Fitting an antibody to a charged site on an ArsR-family regulator

A surface that mixes positive and negative charges poses a difficult chemical problem. Its polar groups are already well served by water, so a binder must compensate for the water it displaces, and a charge that attracts one residue may repel its neighbor. The target here, an ArsR-family transcriptional regulator from the Patescibacteria group, presented such a surface across its helices, strands and loops.

Target sequence: MNKELFSFIRAIGEPKRMLILNHLKKECCVGELWKRLGMAQNLTSHHLRVLKQAKLIKSEKRGLKVVYELNQENINKNLKILEGYLKK

Starting antibody Fv: VH: QVQLVQSGGGVVQPGRSLKLSCLASGYTITDHPMNWVKQRPGRGLEWIGRIIGYDGTTHYNQDFKDRFTISRDKSKNTLYLQMNSLRPEDTAVYYCARMRFQLLRDWGQGTLVTVSS VL: DIQMTQSPSTLSASVGDRVTITCKASENIEDDLSWYQQKPGKAPKLLIYGASYLETGVPSRFSGSGSGTDFTLTISSLQPDDFATYYCGQDYSNSYTFGQGTKVEVK

Computed backbone of the complex, before any changes:
Amino acid sequence: MNKELFSFIRAIGEPKRMLILNHLKKECCVGELWKRLGMAQNLTSHHLRVLKQAKLIKSEKRGLKVVYELNQENINKNLKILEGYLKK
Amino acid sequence: QVQLVQSGGGVVQPGRSLKLSCLASGYTITDHPMNWVKQRPGRGLEWIGRIIGYDGTTHYNQDFKDRFTISRDKSKNTLYLQMNSLRPEDTAVYYCARMRFQLLRDWGQGTLVTVSS
Amino acid sequence: DIQMTQSPSTLSASVGDRVTITCKASENIEDDLSWYQQKPGKAPKLLIYGASYLETGVPSRFSGSGSGTDFTLTISSLQPDDFATYYCGQDYSNSYTFGQGTKVEVK
């Protein structure tokens, strides 16, 4: 079993994390993502940490705030691995 | 090493169309948002729009969205700007730029478009 | 749309001078302000992001300050390589907007 793939699957297996990823896909990372999503700040920070640990997103610090973007390269890598598991 | 090499400019008559190209190397063009920026001679910078994500969601400056279309070809790793119904005020240098963390950090060399009678 | 207003439009200076350029946003953009340098025939180059953070490879004589609506770019001791046009830009909204530029030229 590929542990990296499993981490990826667990990270995307949460509706709020999929909402975050979909937002980052459509719009650039803004400093206060929780306001844009209408989610509680501490909950959003938790989900961003999970996504970052699973390498689905990257971050850059701007003083007191953090800017996020998709780690598209790693997402594509894991999607290809998952495709190999689910298709012949 | 990231490079953005632009082509497709030239002199065209008003009312005609032109398609600019921006060839990316050193990364896969769908991995980062790609932008077009216009600069008229002796003038400031004007953002045209961007294309984001694997599926190619686009966002435009309203001043351009009726006449300009941003697209890309994943197999050629190339970004495009389709410019229709060209006017003399479209005479400018056009830049492609790669966005990283909301900022335009990698730029092409620019392509001159001249619209004249 | 967020309008960005730079001043001055043109600035004459000598090597060694302290140069200050200002940028005003039409509404609060927090610290989502960047500065770009452009030399003739070249693409713009990012110098400063987040109002005050130097991009990699930018000399320490460049600095930025401000938040909200009022921002400043400072060159502490102008070098020959610094004669160029400078633009501020905001990345607070989904639509980038830029100042009209400040040309720094030889006195």

All structures and changes in binding described here came from computational prediction, with nothing measured in the laboratory. Residues are numbered sequentially along each chain, and antibody residues are marked VH or VL. Each step was compared with the baseline, the best design up to that point.

Step 1 made VH I52E in CDR-H2, which was predicted to diminish binding greatly. The isoleucine had packed against target Lys26, whereas the variant could not be placed on the target with confidence. A glutamate beside a lysine sounds attractive, but lysine also has a long hydrocarbon stem, which may have suited a nonpolar partner better. The baseline stayed.

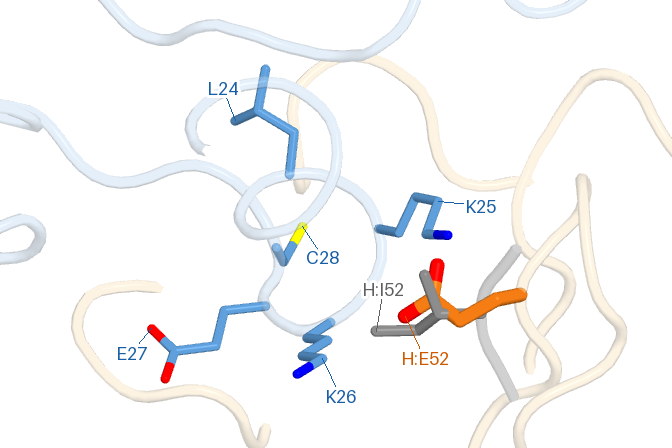
VH I52E is shown beside target Leu24 to Cys28, with the old side chain gray, the new one orange and target residues blue. Throughout, dashed lines are the polar contacts of just the one model drawn; a bond that most other predictions lack is treated as absent in the text.

Step 2 combined VH R105S, VL Y53F and VL Y92W, and the design was predicted to bind far more weakly. VH Arg105 in CDR-H3 had formed a salt bridge with target Glu60, VL Tyr53 in CDR-L2 had lain against target Arg62 and Gly63, and VL Tyr92 in CDR-L3 had no steady contact. Serine cannot supply that salt bridge, but with no reliable model of the complex, the loss could not be assigned to one replacement. None was kept.

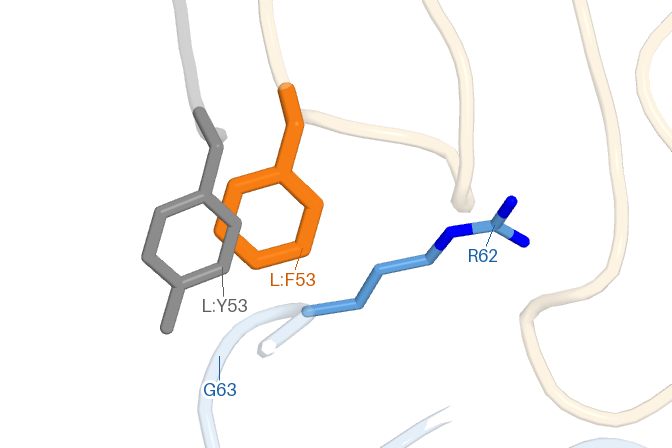
VL Y53F is shown with target Arg62 and Gly63.

Step 3 took VL Y53F alone and was predicted to bind more tightly. Removing the hydroxyl cost a hydrogen bond to the backbone of target Gly63, while the ring still packed against Arg62 and Gly63. That bond was evidently dispensable, perhaps because it did not repay the cost of taking the hydroxyl out of water. VL Phe53 entered the baseline.

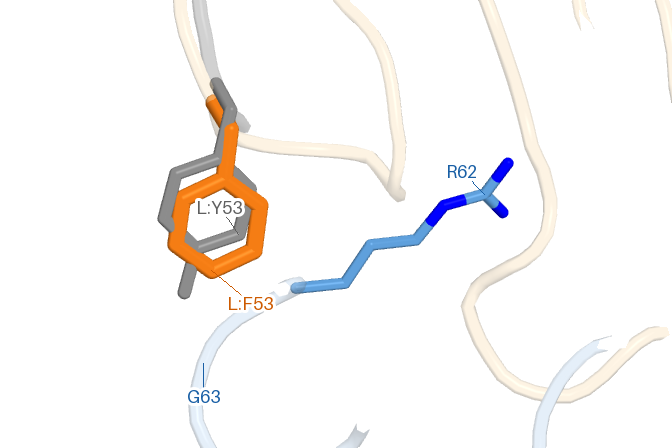
VL Y53F is seen next to target Arg62 and Gly63.

In step 4, VH R100K, VH Q102P and VL F53S together were expected to reduce affinity sharply. In CDR-H3, VH Arg100 had only grazed target Glu69, while VH Gln102 had packed against target Cys29 and Val67 and hydrogen-bonded to the backbone of Cys29 and Val30. No dependable binding arrangement emerged. Proline may have distorted the loop, and serine removed the ring beside target Arg62, but these effects were not separated. The baseline was unchanged.

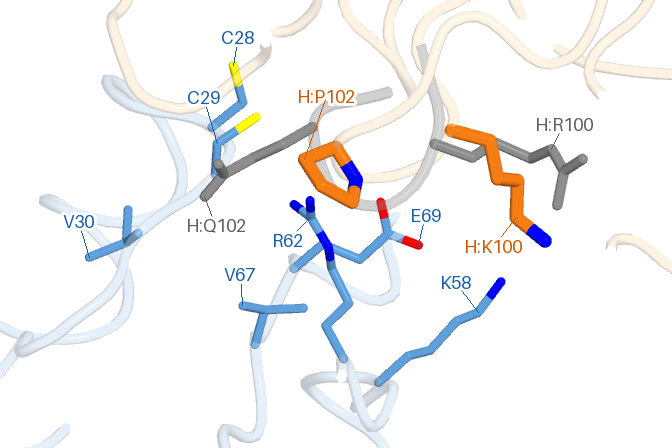
VH Q102P and R100K are shown with target residues including Cys29, Val30, Val67 and Glu69.

Step 5 paired VH D31Y with VH Y54Q and was predicted to boost binding. In CDR-H1, the aspartate had packed against target Gln72, whereas the tyrosine covered Gln72 and Glu73 and hydrogen-bonded to Asn76 on the same helix. In CDR-H2, a glancing contact from VH Tyr54 to target Asn76 gave way to glutamine packing against Gln72. VH Ile52 also gained packing on target Lys26 and Glu27. Fuller coverage of the helix, with one less acid near Glu73, plausibly explained the joint gain. Both replacements were carried forward.

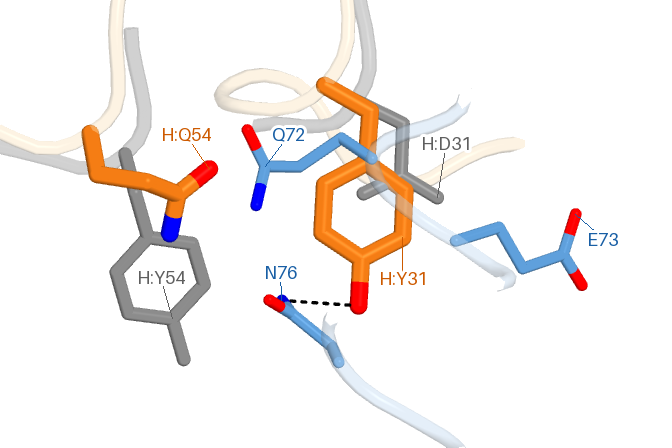
VH D31Y and Y54Q are shown with target Gln72, Glu73 and Asn76.

Step 6 introduced VH Y31S, VH R50I and VL N94I, giving a design much less likely to bind, by the model. The small serine reached only target Gln72. VH Arg50 in CDR-H2 had packed against target Cys28, and VL Asn94 in CDR-L3 had brushed the same loop, but neither isoleucine made steady contact. VH His59 also lost its hydrogen bond to the backbone of target Lys26. The damage probably spanned both helix and loop, and the set was dropped.

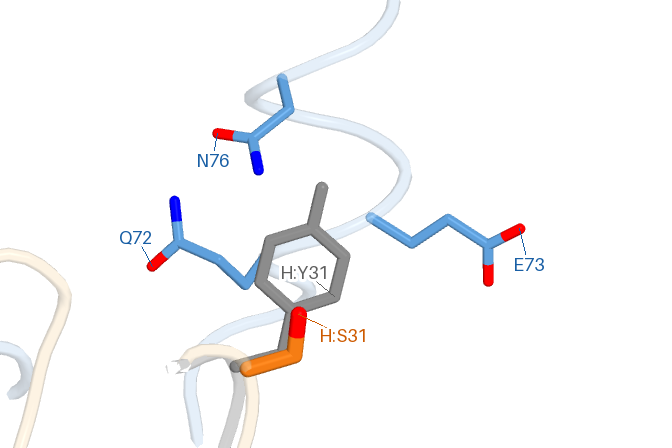
VH Y31S is shown with target Gln72, Glu73 and Asn76.

Step 7, VH F101V with VL D32A, was expected to hurt binding badly. VH Phe101 in CDR-H3 had spread across the target's strands, touching Lys58, Ser59, Glu60, Val67 and Glu69. Valine retained the backbone hydrogen bonds to target Arg62 and Glu69 but no longer reached Lys58 or Ser59. Alanine in CDR-L1 removed salt bridges to target Arg62 and Lys65. Lost packing, lost charge pairing or both could have been responsible, and the baseline stood.

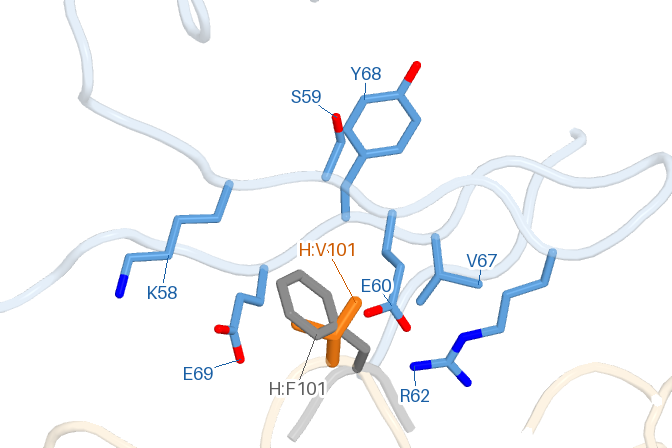
VH F101V is shown against target strand residues including Lys58, Ser59, Glu60, Val67 and Glu69.

Step 8 applied VH I52E to the current baseline and was predicted to bind much more weakly. Isoleucine had packed against target Lys26 and Glu27, but glutamate made only faint contact with Lys26. Other contacts disappeared too, including VH Met99 on target Cys28 and the salt bridge from VL Asp32 to target Arg62. As in step 1, an acid seemed ill suited here, possibly because Glu27 repelled it. Isoleucine was retained.

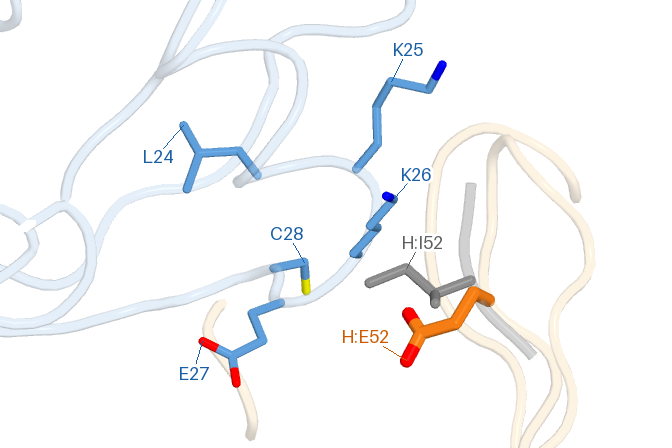
VH I52E is seen with target residues Leu24 to Cys28.

With VH R50W and VL G50A, step 9 was predicted to suffer a large loss of affinity. VH Arg50 had rested on target Cys28, and VL Gly50 in CDR-L2 had just touched target Arg62. The modelled complex became too uncertain to interpret. A rigid indole, or a methyl group where glycine had left room, might have crowded the interface. Neither was adopted.

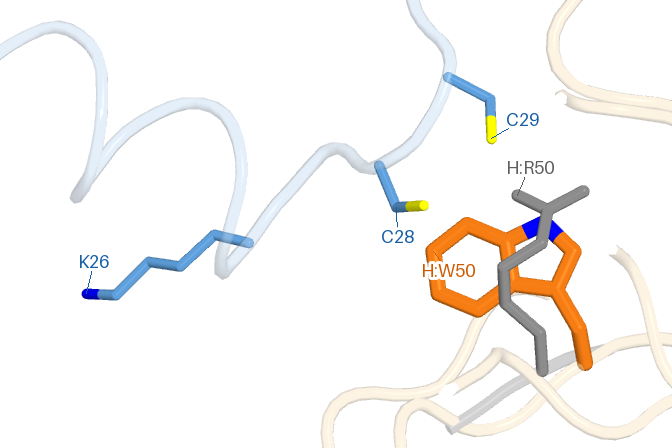
VH R50W is shown with target Lys26, Cys28 and Cys29.

Step 10 made VH T28D in CDR-H1 and was expected to leave binding about the same. Neither threonine nor aspartate held a steady contact with the target, so the added charge had no apparent partner. A hydrogen bond appeared between VH Gln54 and target Asn76 without a clear benefit, and the baseline kept threonine.

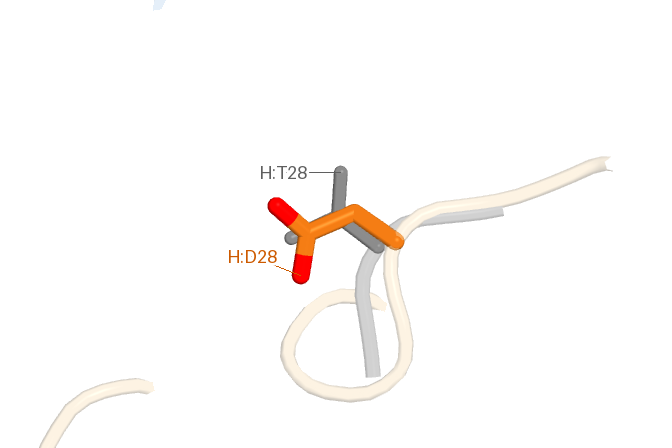
VH T28D is shown with no target residue close enough to be drawn.

Step 11 joined VH R100D to VH F101L and was predicted to diminish binding severely. In this baseline, VH Arg100 formed a salt bridge with target Glu69, despite lying near target Lys58. The variant had no trustworthy placement. Charge reversal would be expected to set an acid against Glu69, while leucine lacks the broad, flat face that phenylalanine laid on the strands. Either could have mattered, and both were discarded.

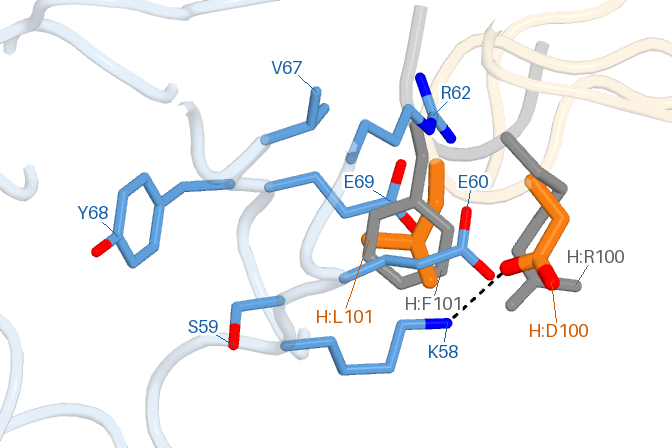
VH F101L and R100D are shown with target residues including Lys58, Glu60, Val67 and Glu69.

In step 12, VH R105N alone was expected to reduce affinity greatly. The shorter, neutral asparagine lost the salt bridge to target Glu60 and found no other steady partner. VL Tyr49 also lost its packing on target Glu60, and VL Phe53 its packing on target Arg62. This suggested that the arginine helped seat both chains against the strands, and that its removal may have contributed to the result of step 2. Arginine stayed.

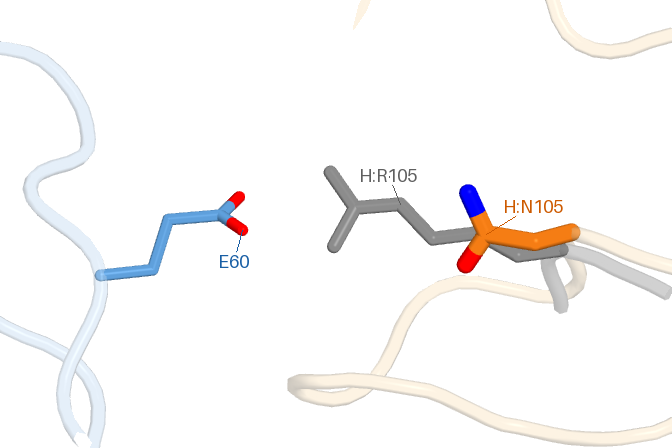
VH R105N is shown with target Glu60.

Step 13 tried VH Y31M with VL S93G and was predicted to bind more weakly. Methionine preserved the packing on target Gln72 and Glu73 but lost the hydrogen bond to Asn76. In CDR-L3, glycine gave up a marginal contact with target Cys29. The result fitted a preference for tyrosine on the helix, though added flexibility from glycine could also have contributed. The baseline held.

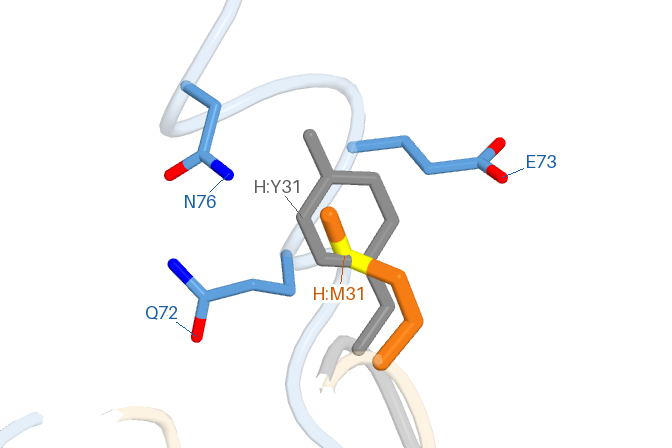
VH Y31M is shown with target Gln72, Glu73 and Asn76.

Step 14 brought together VH P33K, VH M99L and VH Q102G, and was expected to enhance affinity. Proline in CDR-H1 had made no steady contact, whereas lysine hydrogen-bonded to the backbone of target Leu24, Lys25 and Glu27. Carbonyls exposed where a helix ends are natural partners for an ammonium group. In CDR-H3, leucine and glycine only skimmed the target's Cys28 loop, where methionine and glutamine had packed. VH Asp55 gained a salt bridge to target Lys25, while VH Ile52 and His59 lost their contacts around target Lys26. The lysine was a plausible source of the gain but was not tested alone. All three entered the baseline.

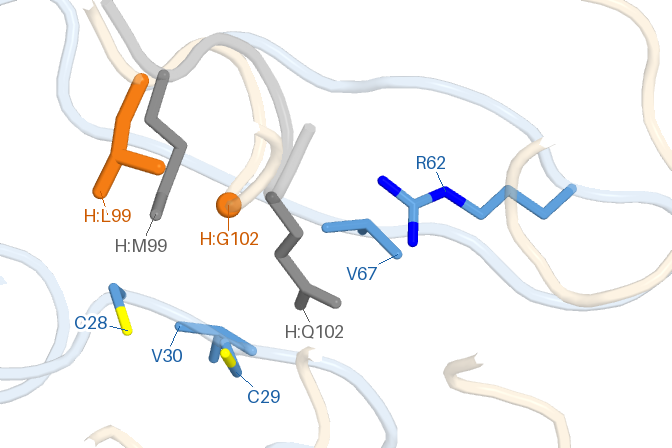
VH Q102G and M99L are shown with target Cys28, Cys29, Val30, Arg62 and Val67.

Step 15 made VL D31G in CDR-L1, with little change in predicted binding. Glycine gave up a salt bridge to target Lys65 and made no steady contact. Neighboring VL Asp32 also paired with that lysine in the baseline, which may have made Asp31 redundant. The replacement was not kept.

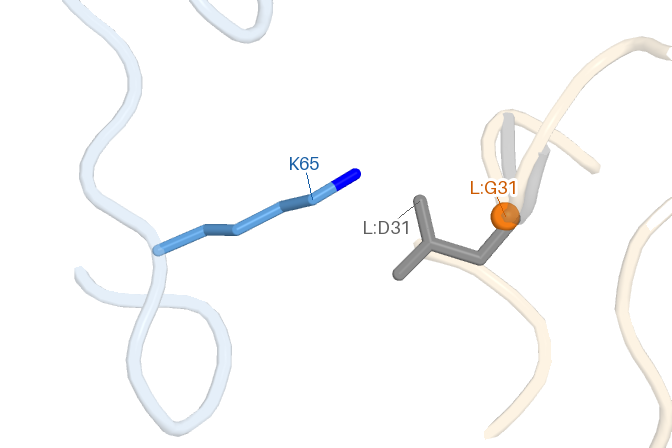
VL D31G is shown with target Lys65.

The best design was that of step 14, carrying VH D31Y, P33K, Y54Q, M99L and Q102G with VL Y53F. It was predicted to bind far more tightly than the starting antibody, and its interface was modelled with confidence.

Final sequence: VH: QVQLVQSGGGVVQPGRSLKLSCLASGYTITYHKMNWVKQRPGRGLEWIGRIIGQDGTTHYNQDFKDRFTISRDKSKNTLYLQMNSLRPEDTAVYYCARLRFGLLRDWGQGTLVTVSS VL: DIQMTQSPSTLSASVGDRVTITCKASENIEDDLSWYQQKPGKAPKLLIYGASFLETGVPSRFSGSGSGTDFTLTISSLQPDDFATYYCGQDYSNSYTFGQGTKVEVK

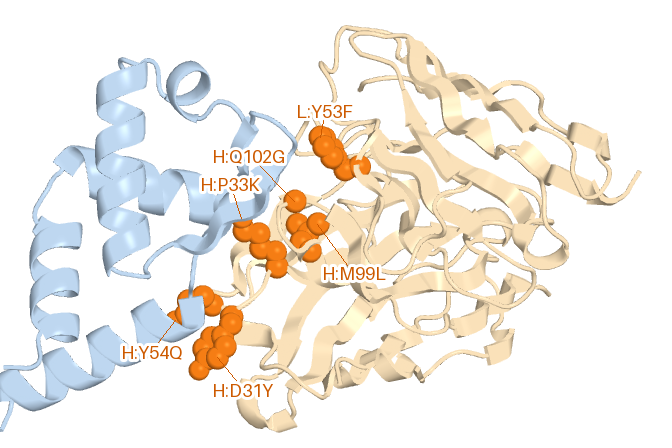
The final complex is shown with the target pale blue, the binder pale orange and the side chains that differ from the start as orange spheres.

On the target's strands, the predictions favored a long, positive side chain at VH 105 for Glu60 and phenylalanine at VL 53 against Arg62 and Gly63. They were also consistent with keeping the broad ring of VH Phe101, VH Arg100 near target Glu69 and VL Asp32 near target Lys65, although those were changed only in combinations. At the target's Gln72 helix, the favored pair was VH Tyr31 and Gln54, offering both packing and hydrogen bonds. Around target Leu24 to Cys28, the best model used VH Lys33 for the backbone, nonpolar VH Ile52 and acidic VH Asp55 for Lys25, and VH Arg50 for Cys28.

The clearest things to avoid, by these predictions, were glutamate at VH 52 and a short, neutral residue at VH 105, with more tentative warnings against shrinking VH 31 or VH 101. Polar contacts were unequal in value: the bridge to target Glu60 appeared important, while the VL Asp31 bridge and the VL Tyr53 hydrogen bond could be given up without a predicted loss.